The target is an FHA domain-containing protein from a Verrucomicrobiae bacterium, and the sequence used may be just one domain of it. The binding site combines strands with neighbouring loops.

Target sequence: MALLIYKDTGGRYFDFIVPSKPFTIGRSTMADVSIPDDERMSRVHCEIRREGGHYYIRDLDSKNGTWVNQERIKKSQIKFGDKIKVGHTILAFDS

Starting design, a 90-residue minibinder: NVLTPAQQVRLEELRKKIIEFLDFLLKKLEGDKAMQRIVRKARRDIKEAKNFKDMADILYNLKSNVKVNVEGAEEILERIQRLIDELESQ

Here is the predicted structure of the unmutated complex.
Amino acid sequence: MALLIYKDTGGRYFDFIVPSKPFTIGRSTMADVSIPDDERMSRVHCEIRREGGHYYIRDLDSKNGTWVNQERIKKSQIKFGDKIKVGHTILAFDS
Amino acid sequence: NVLTPAQQVRLEELRKKIIEFLDFLLKKLEGDKAMQRIVRKARRDIKEAKNFKDMADILYNLKSNVKVNVEGAEEILERIQRLIDELESQ
Repeated sequence: MALLIYKDTGGRYFDFIVPSKPFTIGRSTMADVSIPDDERMSRVHCEIRREGGHYYIRDLDSKNGTWVNQERIKKSQIKFGDKIKVGHTILAFDS
Repeated sequence: NVLTPAQQVRLEELRKKIIEFLDFLLKKLEGDKAMQRIVRKARRDIKEAKNFKDMADILYNLKSNVKVNVEGAEEILERIQRLIDELESQ
């Protein structure tokens, strides 16, 4: 079972069960994972999808970029243990 | 920040309403152990939350999980959103 684990500005940890279908992360409620309090996150910031048994993250022309293990990416494979940064939020990709 | 006595009463009323909803949702999700774990964590966090914003943040996370991981959840999602709206109107 794949998870995204992230902490909000109040220090509370949240888990998100990663689905097999594509999903988006953003500040807007239109995004599948919505983090409204992150003012540096774009409204629909990035997308994660599973292709060929691997997970990929894609930046959706965000203002402040999508970062995987401190490297700015446009599209990248991600694996368990990776850290994703969008805006102020760091999401651990884990099992 | 510090809630007035009236706000504290409303917070406790909403806490009770949310806990009852989460208990309903746990029964609805019988057989989905992963989602039940998410809901149980939300329930614990709601019990401990000290303000309306924290409760809303907890429900946003729950909504995200339900939206992508629970099929046919339109009514559940509408109920979560109504609770969020109540919290944010405070």

All structures here are computed, and every verdict on binding comes from prediction rather than measurement. Each design makes substitutions in the incumbent, the best binder so far, and is compared with it.

At the start, the binder's helix 3 lies against the target's Phe14 to Ile17 strand. Binder residues Asn61, Asn65 and Asn69 hydrogen-bond to that strand's backbone, while Val68 packs against the target's Phe16, Pro19 and Asp32. From binder helix 2, Ile38 meets the target's Ile17.

What does I58T do in helix 3?

Result: It ranks lower. Neither isoleucine nor threonine keeps a steady contact with the target, so the interface offers no explanation. A smaller, more polar side chain may support the helix less well.

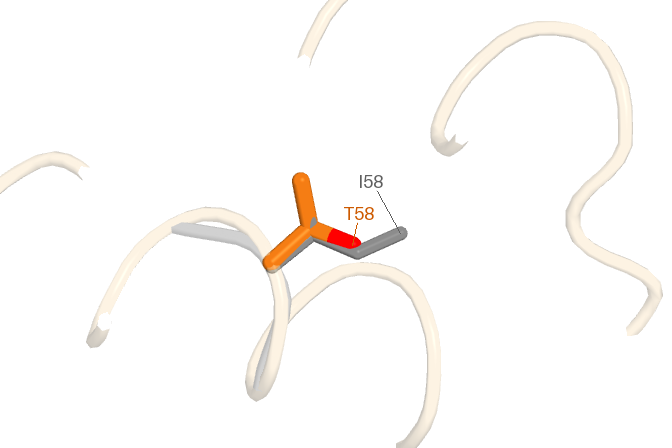
I58T, with no target residue near enough to draw; close-ups show old side chains in gray, new ones in orange and target residues in blue. These views use one predicted model apiece and draw its polar contacts as dashes; a bond that most other predictions lack is treated as absent in the text.

How does D54Q, also in helix 3, fare?

Result: Predicted affinity falls. The substitution removes a negative charge, but neither side chain touches the target consistently, leaving the cause unclear.

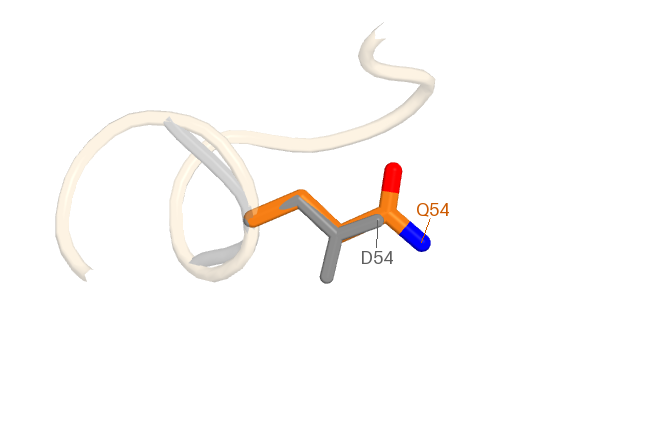
D54Q, with no target residue close enough to show.

What happens with V68P + N69S in helix 3?

Result: The design scores far below the incumbent. It has no reliable pose, whereas the binder's Val68 packed against the target's Phe16 and Pro19, and Asn69 bonded to the backbone of target Ile17. Proline may distort the helix, and serine may be too short for that bond.

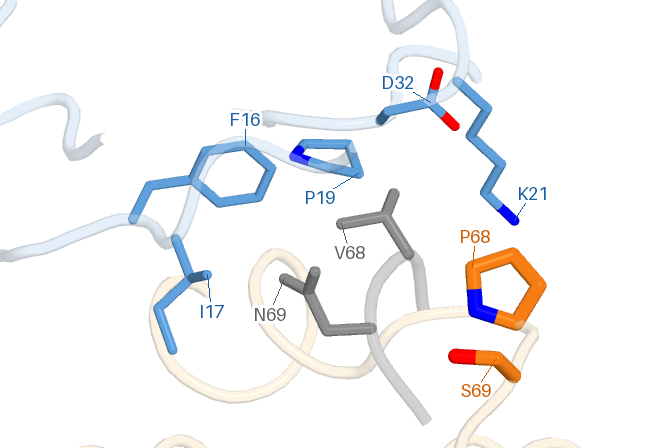
V68P + N69S laid onto the earlier pose, near target Phe16, Ile17, Pro19 and Asp32.

And K41N + V68I + N69P?

Result: The modelled interaction gets much weaker. Again the binder cannot be placed with confidence. Its Lys41, in helix 2, only grazed target Asp15, and valine to isoleucine is a modest change. Proline, which cannot replace Asn69's hydrogen bond, is a plausible but unproven culprit.

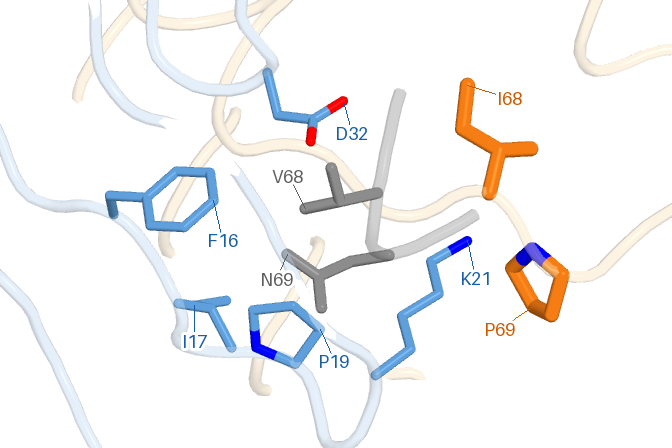
V68I + N69P laid onto the earlier pose, near target Phe16, Ile17, Pro19 and Asp32.

Where does A34I + K53L + N61Q land?

Result: It ranks far lower. On the binder, Ile34 packs against the target's Met1 and Ile17, which alanine only brushed, and position 53 stays out of contact. The longer Gln61 keeps target Phe14 but trades the bond to Asp15's backbone for bonds to Tyr6 and Ser34's backbone. These added contacts do not account for the drop.

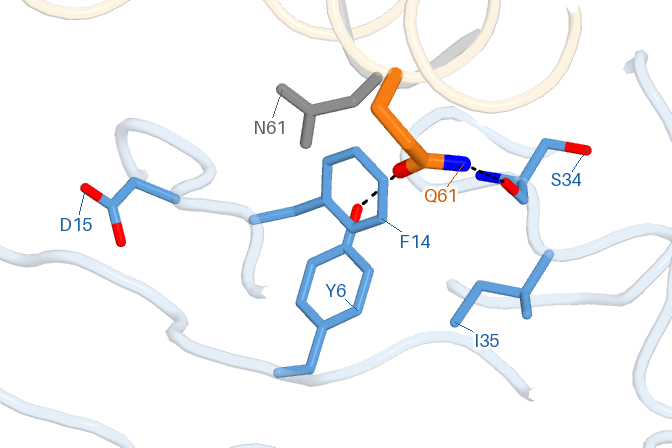
N61Q among target Tyr6, Phe14, Asp15 and Ser34.

What comes of N61A + V68N?

Result: It underperforms badly in silico. The binder adopts a different pose, with its Ala61 on target Ile17 instead of Phe14 and its Asn68 just skimming target Asp15. Polar asparagine probably suits the Phe16 and Pro19 patch less well than valine, though the substitutions are not separated.

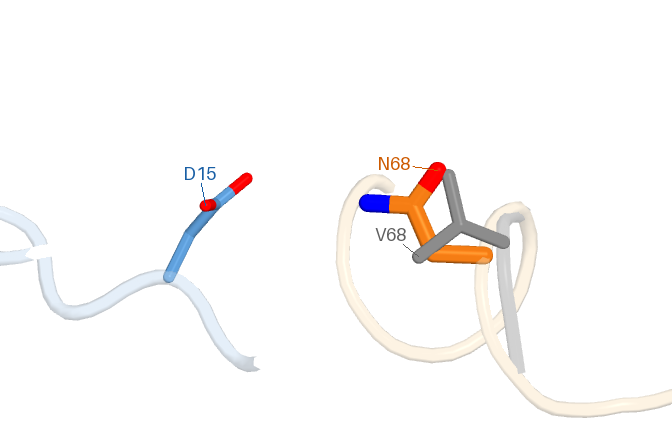
V68N near target Asp15, with the old binder laid onto the new pose.

How about D57N + N61G + N69F, all in helix 3?

Result: Predicted affinity falls sharply. The binder's Gly61 and Phe69 lose the backbone bonds to target Asp15 and Ile17. Phe69 packs against target Ile17 and Pro19, binder Asn57 makes faint new contacts, and binder Lys67 gains a bond to target Met30's backbone. These gains seem insufficient, and glycine may also loosen the helix.

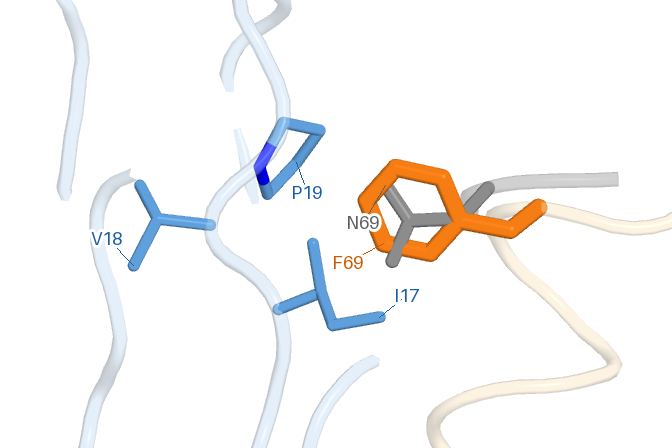
N69F beside target Ile17, Val18 and Pro19.

What does K41S do in helix 2?

Result: It ranks higher and becomes the incumbent. The binder's lysine only grazed target Asp15, and serine has no steady contact, so the gain is not directly explained. In the new model, however, the binder's Asp45 and Asp54 form salt bridges with target Arg12. Removing a long, positive side chain may let that region settle.

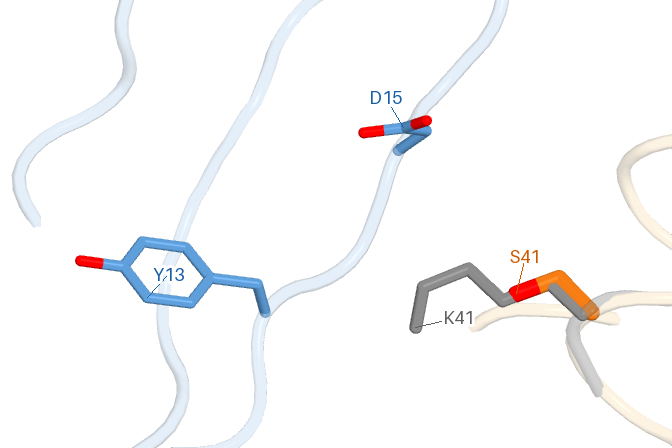
K41S near target Tyr13 and Asp15.

How does D54Q fare with Ser41 in place?

Result: The modelled interaction gets much weaker. This time the binder's Asp54 has a salt bridge with target Arg12 to lose, and neutral glutamine makes no lasting contact. That charge pair appears valuable in this particular background.

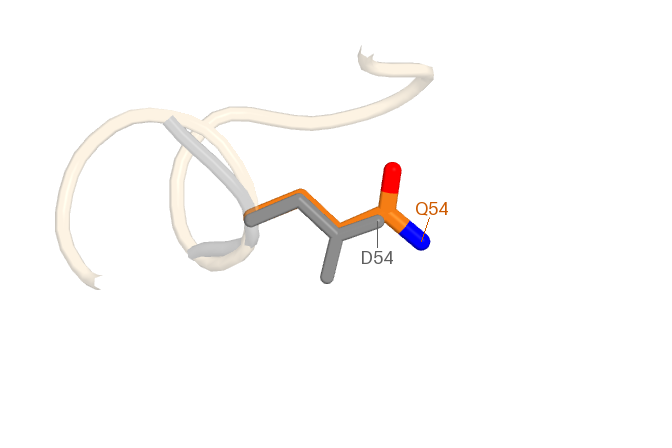
D54Q on the Ser41 design, with no target residue near enough to draw.

What follows from D45E + D54A + S64R?

Result: The design scores far below the incumbent. Both salt bridges to target Arg12 fade to glancing contacts. In helix 3, bulky Arg64 still packs on target Phe16 and reaches Tyr6 and Val33, but loses serine's bond to the Asp32 backbone. The binder's Lys67 also gives up its salt bridge with target Asp32 while bonding to Thr29's backbone. The lost charge pairs may together explain the decline.

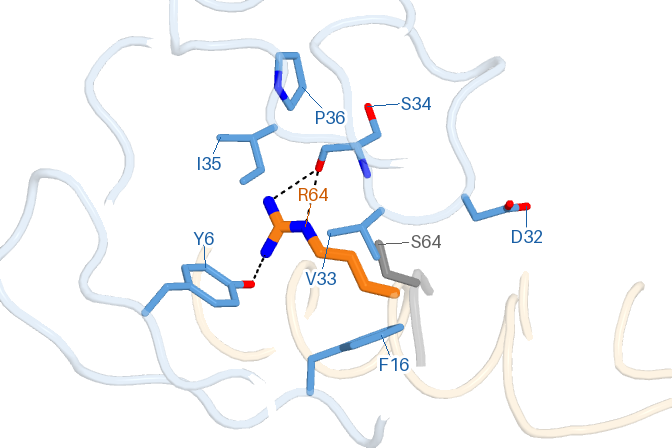
S64R among target Tyr6, Phe16, Asp32, Val33 and Ser34.

What about D54Q + N61A + K63R?

Result: It outperforms the incumbent in silico and replaces it. The binder's Gln54 loses the salt bridge to target Arg12, and Ala61 gives up hydrogen bonds to target Tyr6 and Asp15 while still packing on Phe14. In return, binder Arg63 brushes target Thr29, Lys67 bonds to Thr29's backbone, and Asp45 packs against Arg12. Small, helix-friendly alanine may allow a closer fit. Since D54Q hurts alone and N61A appears in an earlier losing design, context evidently matters.

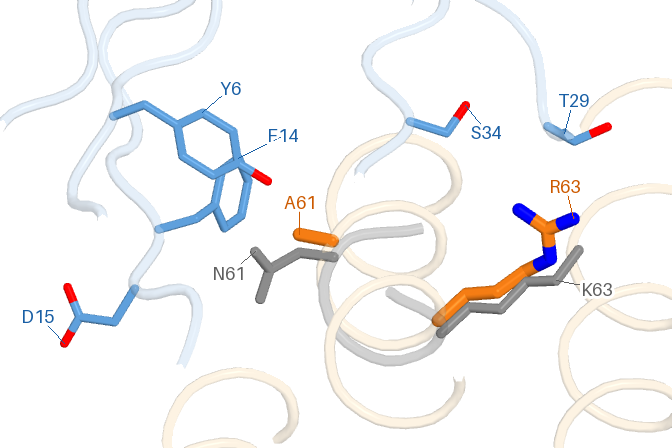
N61A + K63R near target Tyr6, Phe14, Asp15 and Thr29.

What is the effect of N65F + K67A in helix 3?

Result: Predicted affinity drops steeply. No dependable pose remains. The binder's Asn65 bonded to the backbone of target Asp15 and Ile17, while Lys67 bonded to the backbone of target Thr29 and Ala31 and paired with Asp32. Neither phenylalanine nor alanine has a polar group to take over, which probably leaves both strand and loop unanchored.

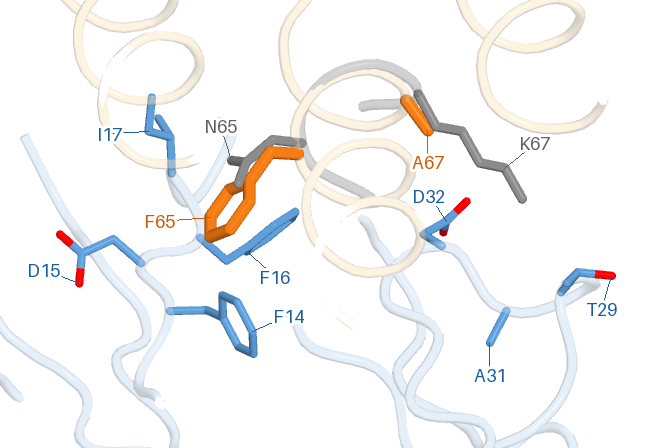
N65F + K67A laid onto the earlier pose, near target Asp15, Phe16, Ile17, Thr29 and Asp32.

How does Q54D + D57N + N69L compare?

Result: It ranks about level, and the incumbent stays. The binder's Asp54 regains its salt bridge with target Arg12, and Asn57 removes a negative charge near target Asp8 and Asp37. Meanwhile, binder Leu69 packs on target Ile17 without bonding to it, and Ile38 loses contact with target Asp15. Gains and losses may cancel.

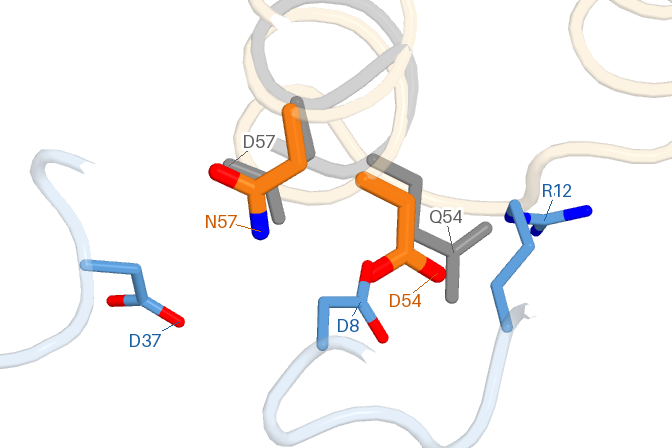
D57N + Q54D near target Asp8, Arg12 and Asp37.

What does K53R + R63Y bring in helix 3?

Result: The modelled interaction gets weaker. The binder's Lys53 formed a salt bridge with target Asp37 that arginine, despite its matching charge, does not keep. Tyr63 also loses arginine's light touch on target Thr29. The missing salt bridge seems the likelier cause.

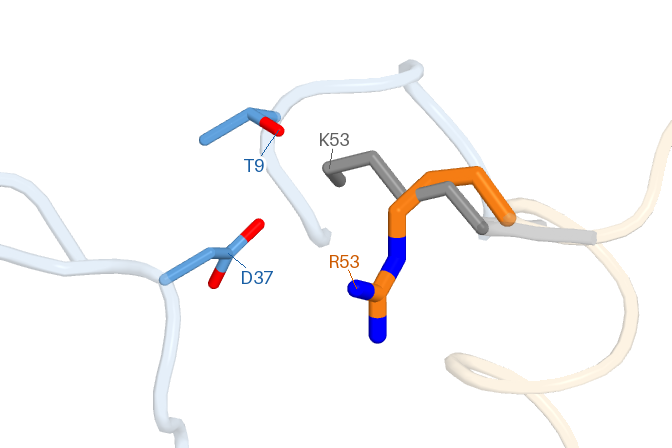
K53R near target Thr9 and Asp37.

What happens with S64Q + N65W?

Result: It ranks far lower. The model finds no convincing placement. The binder's Ser64 and Asn65 both packed on target Phe16 and bonded to target backbone, serine at Ser34 and asparagine at Asp15 and Ile17. Larger side chains probably crowd this close approach.

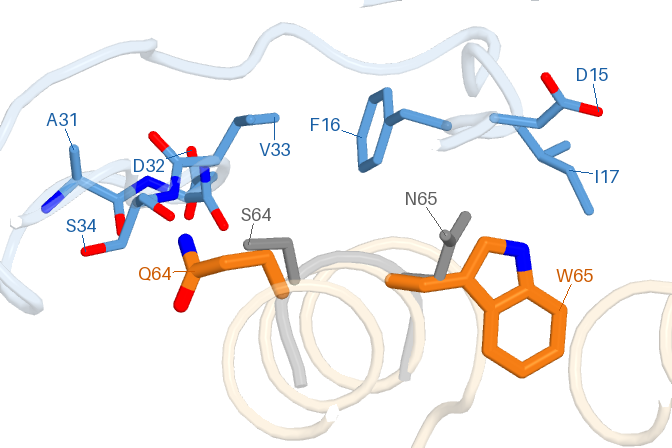
S64Q + N65W laid onto the earlier pose, near target Asp15, Phe16, Ile17 and Ser34.

How does A34P + D57N fare?

Result: Predicted affinity rises, and both substitutions are kept. In binder helix 2, Pro34 packs on target Met1 as alanine did. In helix 3, Asp57 sat near the like charges of target Asp8 and Asp37, whereas neutral Asn57 lightly touches them and Phe14. Relieved repulsion is a reasonable inference, but D57N is never tested alone, and its two earlier combinations bring no gain.

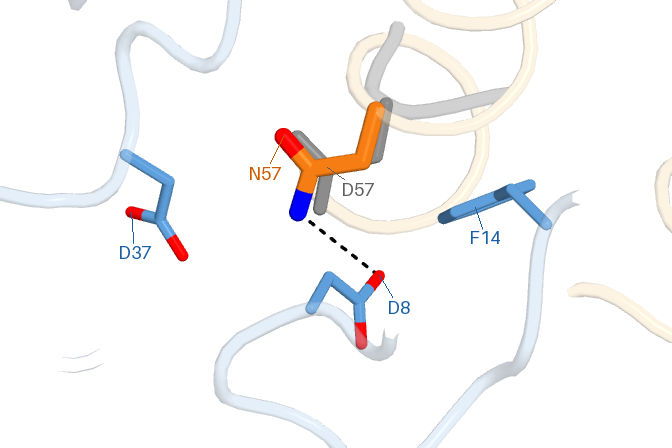
D57N near target Asp8, Phe14 and Asp37.

The best design overall carries A34P + K41S + D54Q + D57N + N61A + K63R. It ranks far above the start, with a confidently predicted interface.

Final sequence: NVLTPAQQVRLEELRKKIIEFLDFLLKKLEGDKPMQRIVRSARRDIKEAKNFKQMANILYALRSNVKVNVEGAEEILERIQRLIDELESQ

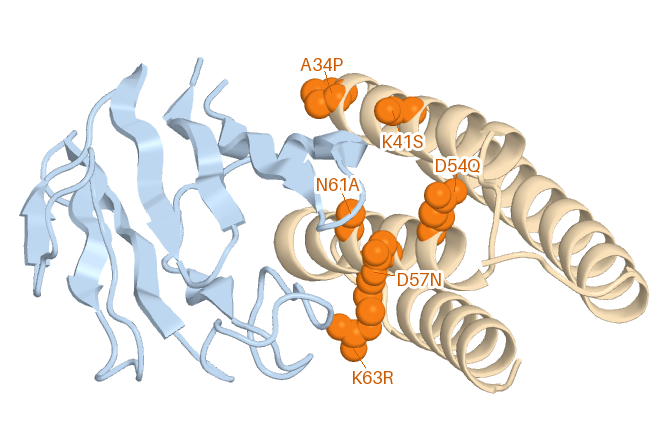
The final complex, with the target pale blue, the binder pale orange and side chains that differ from the start as orange spheres.

The predictions favor a helix laid closely along the target's Phe14 to Ile17 strand. On the binder, that means asparagine at 65 and 69 to bond to the strand's backbone, small serine at 64 beside target Phe16, and hydrophobic valine at 68 against target Phe16 and Pro19. Binder Ile58 and Ala61 cover target Phe14, Met35 and Ile38 cover target Ile17, and Tyr60 rests on target Thr29 and Pro36.

Around this core, the models favor complementary charges: binder Lys67 with target Asp32 and its loop, Lys53 with target Asp37, and Asp45 with target Arg12. The best design also has serine at 41 and a neutral residue at 57, facing the target's aspartates. An acid at binder position 54 helps in some backgrounds but is dispensable in the final combination.

The predictions argue against proline at binder positions 68 or 69, bulky residues at 64 or 65, and a polar residue at 68, although all of these are seen only alongside other substitutions.